# Side-chain chemistry of a minibinder against a Brachionus interleukin 17-like protein

The site on this interleukin 17-like protein from Brachionus posed a mixed chemical problem: a binder had to cover an aliphatic helix, a tyrosine-rich helix and neighbouring strands while accommodating the charged groups among them. The starting design was a 63-residue minibinder with two helices. All structures and effects on binding described here were predicted computationally, not measured in a laboratory.

Target sequence: MIKLFLILIIQEILRYGNIWVFGNAINNNQCRDPDEDYLGRLFIDYEMTYRKYEEIVFKTKTFEEKINSSYIIRITRENLFENTECLMSSRRTLDVSKKSLCPWKSVITYRQDRFPFYKLENKCTCSKCSLIGDKFLDVNSFGCSPVIETVPVLVRGKCGSDGFFIWEPSLEESNLYCTCSLLTSLIPV

Starting binder: MSKEEKEVNLSFLQKLFIAKQIINEIKSKVSSEEGKKELEEVFETLEEILLKELLEELKKVRS

Computed backbone of the complex, before any changes:
């Protein structure tokens, strides 16, 4: 009896989202963030939940559905700036990011409205698949693409009734590295 | 993951996260171990309900 009543109440709260649980927003310019230790503990709990259910997303898909889920986005750029590391002979280091047919550079960025606050971003530094001798694979067939993963993050939401911002579960895409792949238009699926 | 799949997964994760926070808040005010165990059973039931909803929504998106 009591368990069923509580289940029904919580289900009703979930239908209305954050408003019922944390109240309505207060003026944001008077609101504060929780301390970093609290955000860290909150994030660990959320990340564990995400990882627990990550397999369900893949296990409820057939093999073809998993292949068609895009973790690879082809980057084809006619951009206003040069590709900076396209020539293999111009690369000065021997680490994996520069030995790749599709090199990338790593950049650390900071956002105060997202936890973790620091993010390692990888950006592809050439759209063409580089070969020895400063040659490229056929650009009509192959190109460089980022390998994208989805990662859990907390994002700052509305101000709670206690004067602290409510931090909410969210998902964002992160570039892991770059790879040479067939152009999407050539895949017969 | 498609945009639609991400939205469905995010909705599930947000609801489950809120349910967990509510249950933990109530548990912090309960002194008996029997009461805490009953609250864990409530959360497990909510988890099952939310999981079934996730799977139904994923079927719609993936078809």
């Amino acid at each position: 009896m009591i368990k069923l009543f509580l289940i029904l109440i919580i289900q009703e709260i979930l239908r209305y989202g954050n408003i019922w649980v944390f109240g309505n927003a207060i003026n944001n310019n008077q609101c504060r963030d929780p301390d970093e230790d609290y955000l860290g503990r909150l994030f660990i709990d959320y990340e564990m939940t995400y990882r627990k259910y990550e397999e369900i997303v893949f296990k409820t898909k057939t093999f073809e559905e998993k292949i068609n889920s895009s973790y690879i986005i082809r980057i084809t750029r006619e951009n206003l700036f040069e590709n900076t590391e396209c020539l293999m002979s111009s690369r000065r280091t021997l680490d994996v990011s520069k030995k790749s047919l599709c090199p990338w550079k790593s950049v650390i960025t900071y956002r105060q409205d997202r936890f973790p606050f620091y993010k390692l971003e990888n950006k592809c530094t050439c759209s063409k698949c580089s070969l020895i001798g400063d040659k490229f694979l056929d650009v009509n067939s192959f190109g460089c693409s980022p390998v994208i993963e989805t990662v859990p993050v907390l994002v700052r939401g509305k101000c709670g009734s206690d004067g602290f911002f409510i931090w909410e579960p969210s998902l964002e895409e992160s570039n892991l590295y770059c790879t040479c792949s067939l152009l999407t238009s050539l895949i017969p699926v | 993951m498609s945009k639609e799949e991400k939205e469905v997964n995010l909705s599930f994760l947000q609801k489950l996260f809120i349910a967990k926070q509510i249950i933990n808040e109530i548990k912090s005010k309960v002194s008996s171990e029997e009461g805490k165990k009953e609250l864990e059973e409530v959360f497990e039931t909510l988890e099952e309900i939310l999981l079934k909803e996730l799977l139904e929504e994923l079927k719609k998106v993936r078809s």

Each mutant was made from, and compared with, the parent, meaning the best design up to that point. Edited residues always belong to the binder, and the residues they touch belong to the target.

## 1. Asn9 to Gln, Leu50 to Ser

In the starting binder, Asn9 lay against target Val57, and Leu50 against target Leu14. With both edits, predicted binding was far weaker. The mutant could not be placed reliably on the target, so no contacts showed whether the longer amide or the small hydroxyl side chain was responsible.

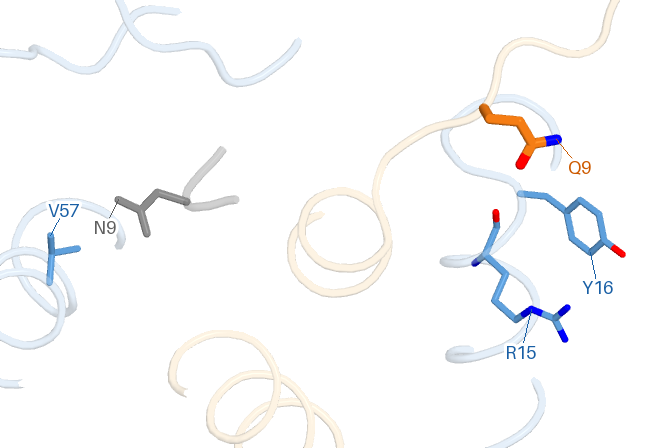
Asn9 to Gln overlaid on the parent's pose, with the old side chain gray, the new one orange and target Arg15, Tyr16 and Val57 blue. Here and below, any dashes link polar atoms that lie close in one sampled model; the description keeps to bonds found in a majority of the models.

## 2. Lys6 to Arg, Leu13 to Glu, Val42 to Phe

Lys6 formed a salt bridge with target Glu173, Leu13 touched Tyr46, Tyr50 and Leu171, and Val42 met Lys3, Leu6 and Ile7. The mutant was predicted to bind far more weakly, and its position was uncertain. Burying a carboxylate among nonpolar groups was a plausible cause, as was crowding by the phenyl ring.

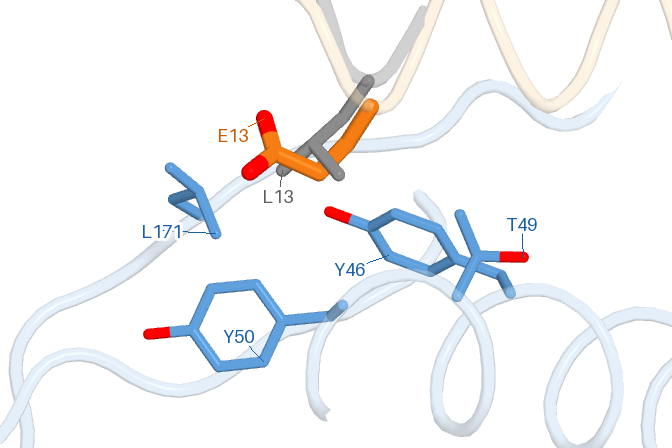
Leu13 to Glu overlaid on the parent's pose, with target Tyr46, Thr49, Tyr50 and Leu171.

## 3. Lys15 to Glu, Leu51 to Gln

Lys15 rested on target Leu14, and Leu51 on target Tyr53. Predicted binding was greatly reduced, and no dependable arrangement emerged. Both replacements offered less hydrocarbon, which may have left these target side chains poorly covered.

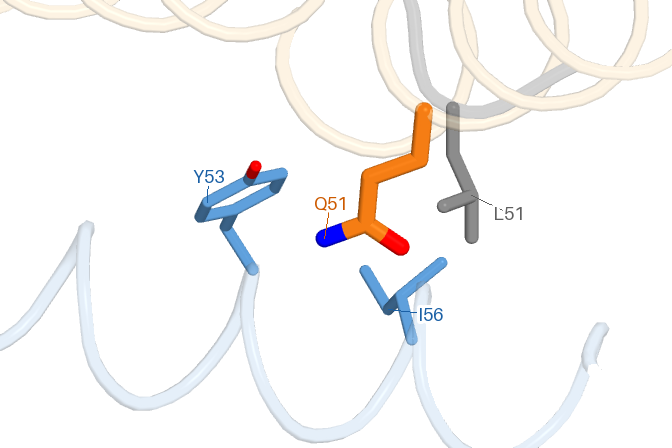
Leu51 to Gln beside target Tyr53 and Ile56.

## 4. Asn9 to Phe, Glu41 to Lys

Asn9 touched only target Val57, while Glu41 paired with target Lys3. Predicted binding was far stronger, and this mutant became the parent. Phe9 lay against target Tyr50, Tyr53, Glu54 and Val57, whereas Lys41 found no lasting partner. Binder Lys6 also gained a hydrogen bond to target Thr150. Filling an aromatic patch with a ring probably outweighed the lost salt bridge, although neither edit was tested alone.

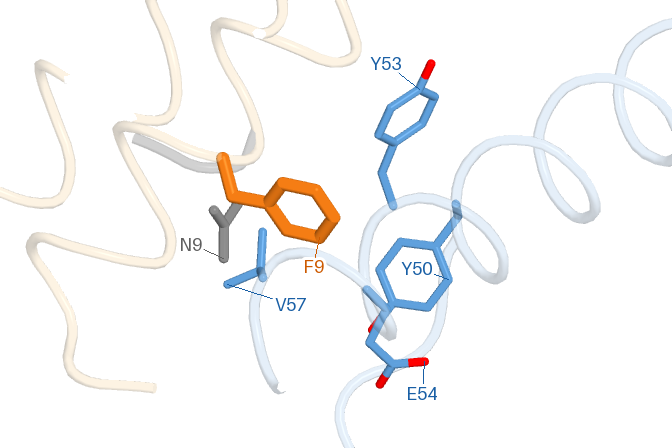
Asn9 to Phe among target Tyr50, Tyr53, Glu54 and Val57.

## 5. Ile18 to Lys, Leu54 to Val

In the new parent, Ile18 made no consistent contact, and Leu54 only grazed target Val57. Predicted binding was essentially unchanged, so the parent was kept. Lys18 reached target Leu14, while Val54 had no stable partner, suggesting that both positions were peripheral.

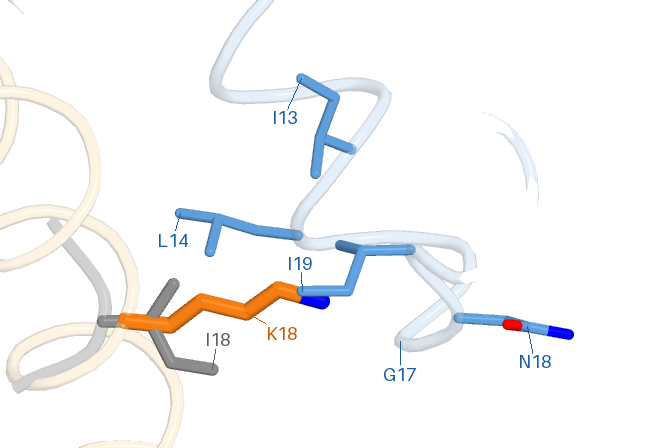
Ile18 to Lys near target Ile13, Leu14 and Asn18.

## 6. Glu5 to His, Phe12 to His, Leu46 to Gln

Glu5 formed a salt bridge with target Lys61, Phe12 leaned on Tyr53, and Leu46 on Ile10. These edits were predicted to weaken binding greatly. Neither histidine held a contact, and binder Arg62 lost its hydrogen bonds to the target. Gln46 still met Ile10, but an amide presumably suited that aliphatic surface less well.

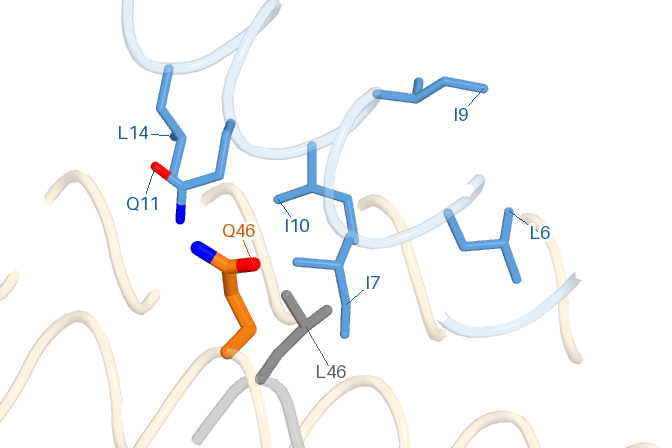
Leu46 to Gln facing target Ile7, Ile10 and Gln11.

## 7. Phe9 to Ile, Phe17 to Pro

Phe9 occupied the patch around target Tyr50 and Tyr53, and Phe17 contacted Leu42, Tyr46 and Pro169. Predicted binding was much weaker, with no trustworthy model of the complex. Both rings were gone, and proline, lacking a backbone hydrogen-bond donor, may also have distorted the binder's first helix.

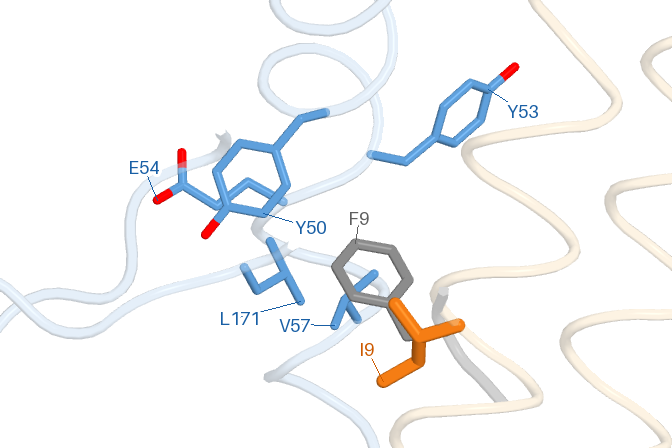
Phe9 to Ile with target Tyr50, Tyr53, Val57 and Leu171.

## 8. Gln14 to Arg, Gln21 to Lys

Gln14 hydrogen-bonded to the backbone of target Pro169, while Gln21 brushed Leu42. This mutant was predicted to bind much more weakly. It sat differently on the target, with salt bridges from Arg14 to Asp45 and from Lys21 to Glu168. The new charge pairs apparently did not compensate for losing the original fit and its backbone hydrogen bond.

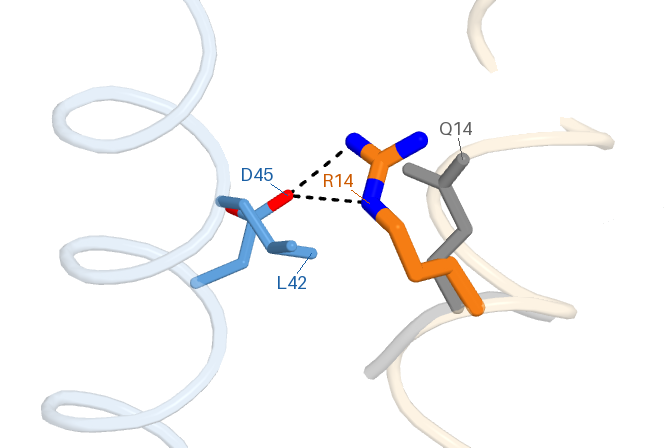
Gln14 to Arg near target Leu42 and Asp45, with the parent overlaid on the new pose.

## 9. Ser31 to Gly, Leu50 to Asn, Leu51 to Lys

Neither Ser31, in the loop, nor Leu50 had a regular partner in the parent, while Leu51 touched target Tyr53. Predicted binding was improved, and all three edits were carried forward. Asn50 hydrogen-bonded to target Gln11, Lys51 kept the Tyr53 contact, probably through its methylene chain, and Gly31 remained unengaged. Binder Leu10, Leu13 and Ala19 gained contacts with target Pro169, Thr49 and Leu14, respectively. Giving position 50 a polar partner may have helped, but its share could not be separated.

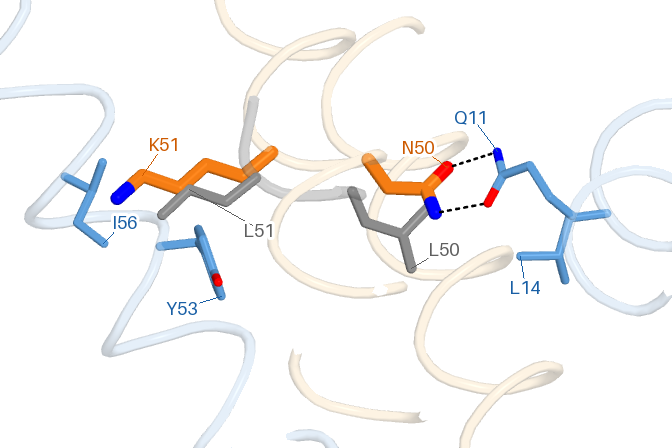
Leu50 to Asn and Leu51 to Lys with target Gln11, Leu14, Tyr53 and Ile56.

## 10. Phe17 to Met, Leu46 to Ile, Arg62 to Ala

Phe17 sat among target Leu42, Tyr46, Leu154 and Pro169, and Leu46 touched Ile7, Ile10 and Gln11. Arg62 hydrogen-bonded to target Thr60 and the Val57 backbone. The combination was predicted to weaken binding. Met17 gained Asp45 but missed Leu42 and Leu154, Ile46 lost Gln11, and Ala62 held no contact. Looser packing and missing hydrogen bonds probably both contributed.

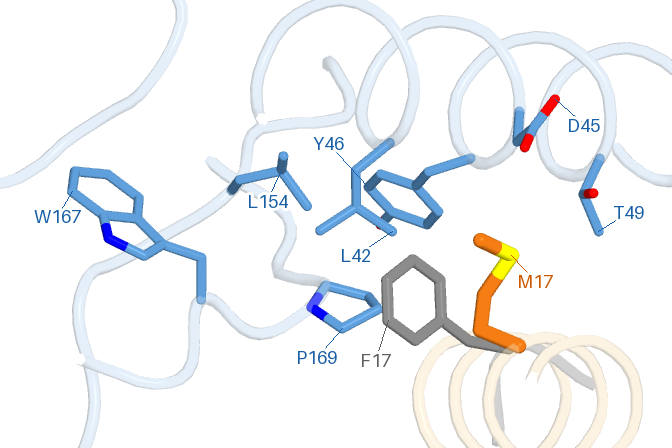
Phe17 to Met among target Leu42, Asp45, Tyr46, Leu154 and Pro169.

## 11. Ile18 to Val, Lys20 to Arg, Gln21 to Asn

Ile18 now rested on target Leu14, while Lys20 skimmed Asp45 and Gln21 lightly met Tyr38 and Leu42. Predicted binding was reduced. Val18 retained Leu14, but Arg20 and Asn21 had no persistent partners. Binder Ile22 and Ile23 lost target Ile13 and Ile10, respectively, so the cost may have been indirect.

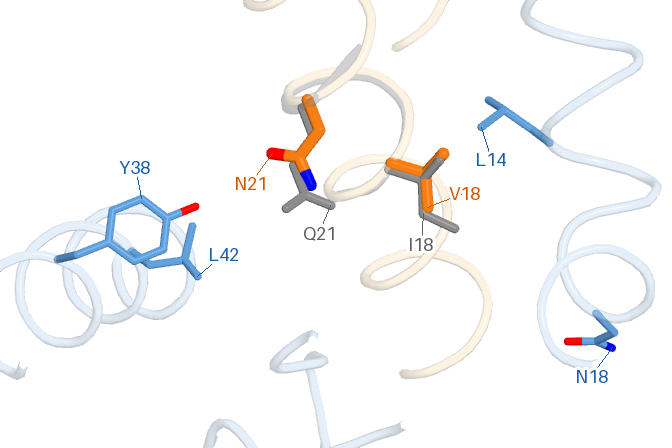
Ile18 to Val and Gln21 to Asn with target Leu14, Asn18, Tyr38 and Leu42.

## 12. Met1 to Asn, Leu13 to Tyr, Ile18 to Val

Met1 scarcely reached target Val57 and Arg74, Leu13 fitted against Tyr46, Thr49 and Tyr50, and Ile18 touched Leu14. Predicted binding was far weaker. Asn1 was unengaged, Tyr13 lost Tyr50, and Val18 added target Phe22. Binder Phe9, Leu16 and Phe17 each lost a partner, suggesting that the bulkier tyrosine displaced its neighbours.

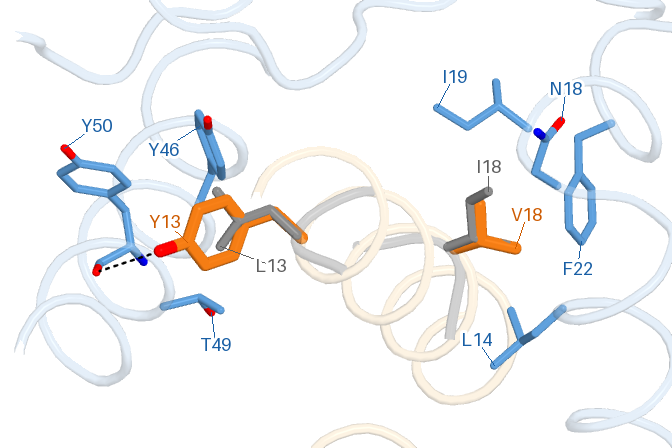
Leu13 to Tyr and Ile18 to Val with target Leu14, Phe22, Tyr46, Thr49 and Tyr50.

## 13. Phe9 to Tyr, Ile22 to Arg, Glu47 to Gln

Phe9 filled the aromatic patch, and Ile22 covered target Ile10 and Ile13. Glu47 made a salt bridge to target Lys52 and a hydrogen bond to Tyr53. The mutant was predicted to bind far more weakly and could not be positioned with confidence. A buried hydroxyl, a charge on aliphatic surface or the neutralized carboxylate could each have been responsible.

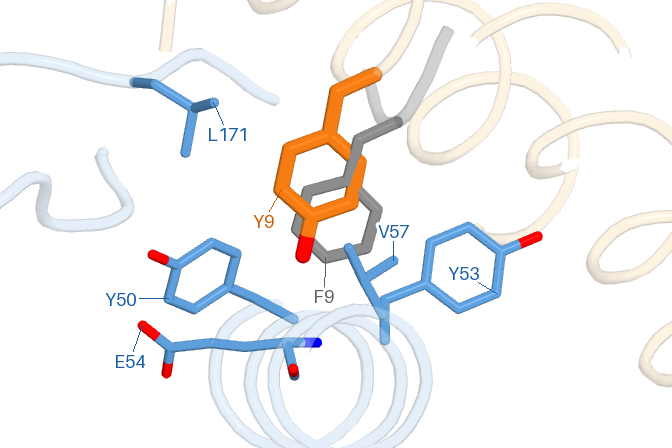
Phe9 to Tyr beside target Tyr50, Tyr53, Glu54 and Val57.

## 14. Lys6 to Leu, Glu38 to Gln

Lys6 hydrogen-bonded to target Thr150 and paired with Glu173, while Glu38 paired with target Lys3. Removing both charges was predicted to weaken binding greatly. Leu6 made only glancing contact with Thr150 and Leu171, Gln38 disengaged, and packing shifted elsewhere. The two salt bridges may have helped hold the helices in register with the target.

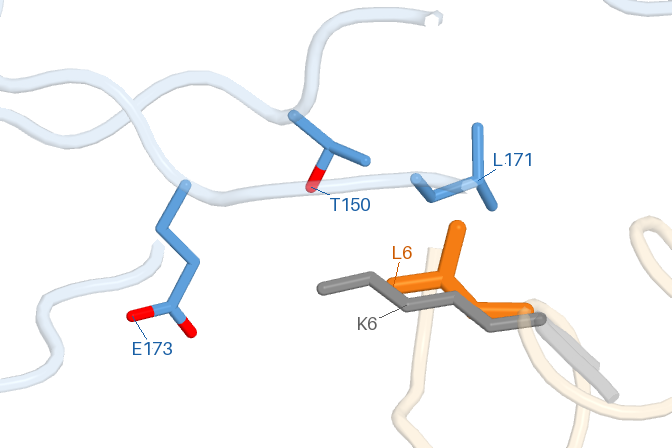
Lys6 to Leu near target Thr150, Leu171 and Glu173.

## 15. Lys6 to Phe, Phe17 to Leu, Val42 to Ile

Lys6 engaged target Thr150 and Glu173, Phe17 reached Leu154 in its hydrophobic cluster, and Val42 met Lys3, Leu6 and Ile7. Predicted binding was sharply reduced. Phe6 exchanged the polar bonds for contact with Leu171, Leu17 fell short of Leu154, and Ile42 lost target Leu6. The lost charge pair and shorter reach were likely contributors.

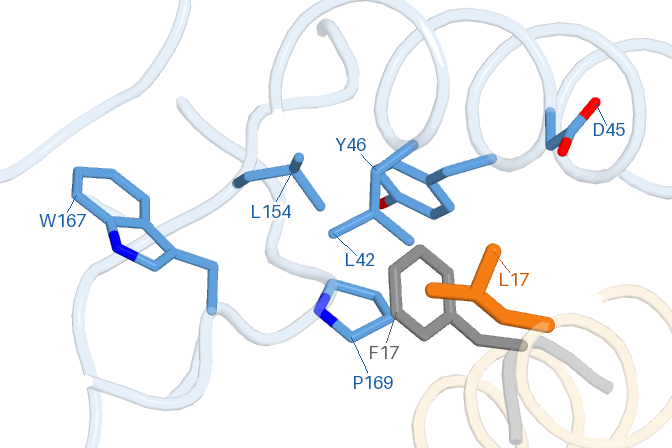
Phe17 to Leu among target Leu42, Tyr46, Leu154 and Pro169.

## 16. Ile26 to Tyr, Val42 to Ile

Ile26 and Val42 both touched target Leu6, with Val42 also meeting Lys3 and Ile7. Predicted binding was about the same, and the parent was retained. Tyr26 kept Leu6, while Ile42 held only Lys3 and Ile7. A few contacts lapsed elsewhere, and binder Leu55 gained target Thr60. This tolerance suggested that the preceding mutant suffered mainly from its edits at positions 6 and 17.

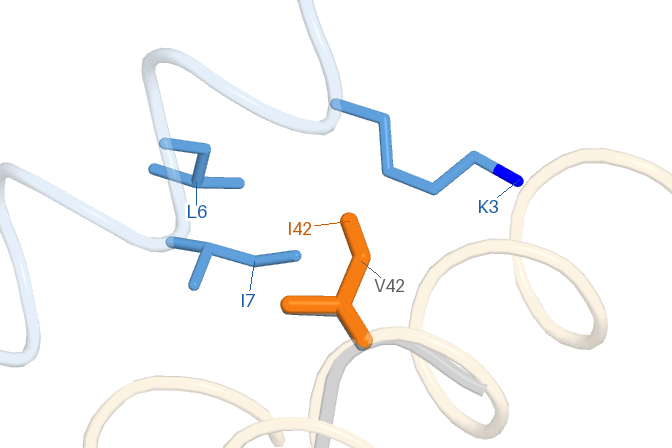
Val42 to Ile facing target Lys3, Leu6 and Ile7.

## What the predictions favored

The best design was mutant 9, predicted to bind far more tightly than the start. It carried Asn9 to Phe, Ser31 to Gly, Glu41 to Lys, Leu50 to Asn and Leu51 to Lys.

Final binder: MSKEEKEVFLSFLQKLFIAKQIINEIKSKVGSEEGKKELEKVFETLEEINKKELLEELKKVRS

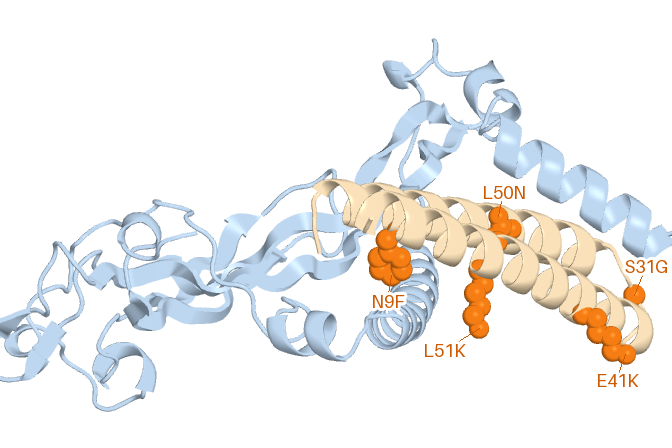
The final complex, with the target pale blue, the binder pale orange and side chains that differ from the start as orange spheres.

Because edits always came in groups, preferences at single positions remained inferences. The predictions favored a closely fitted hydrophobic face on the binder's first helix: phenylalanine at 9 against target Tyr50 and Tyr53, leucine at 13 against Tyr46 and Tyr50, and phenylalanine at 17 reaching Leu154. Binder Phe12 also covered target Tyr53, while binder Ile22, Val42 and Leu46 matched the target's aliphatic helix.

Around this core, they favored specific polar partners: binder Lys6, Glu38 and Glu47 opposite target Glu173, Lys3 and Lys52, and hydrogen bonds from binder Gln14, Asn50 and Arg62. Binder positions 18, 26 and 54 tolerated some variation. The predictions argued against placing charged or polar groups in the core, enlarging Leu13, replacing the rings at 9 and 17, putting proline in the first helix, or removing the charges at 6 and 38.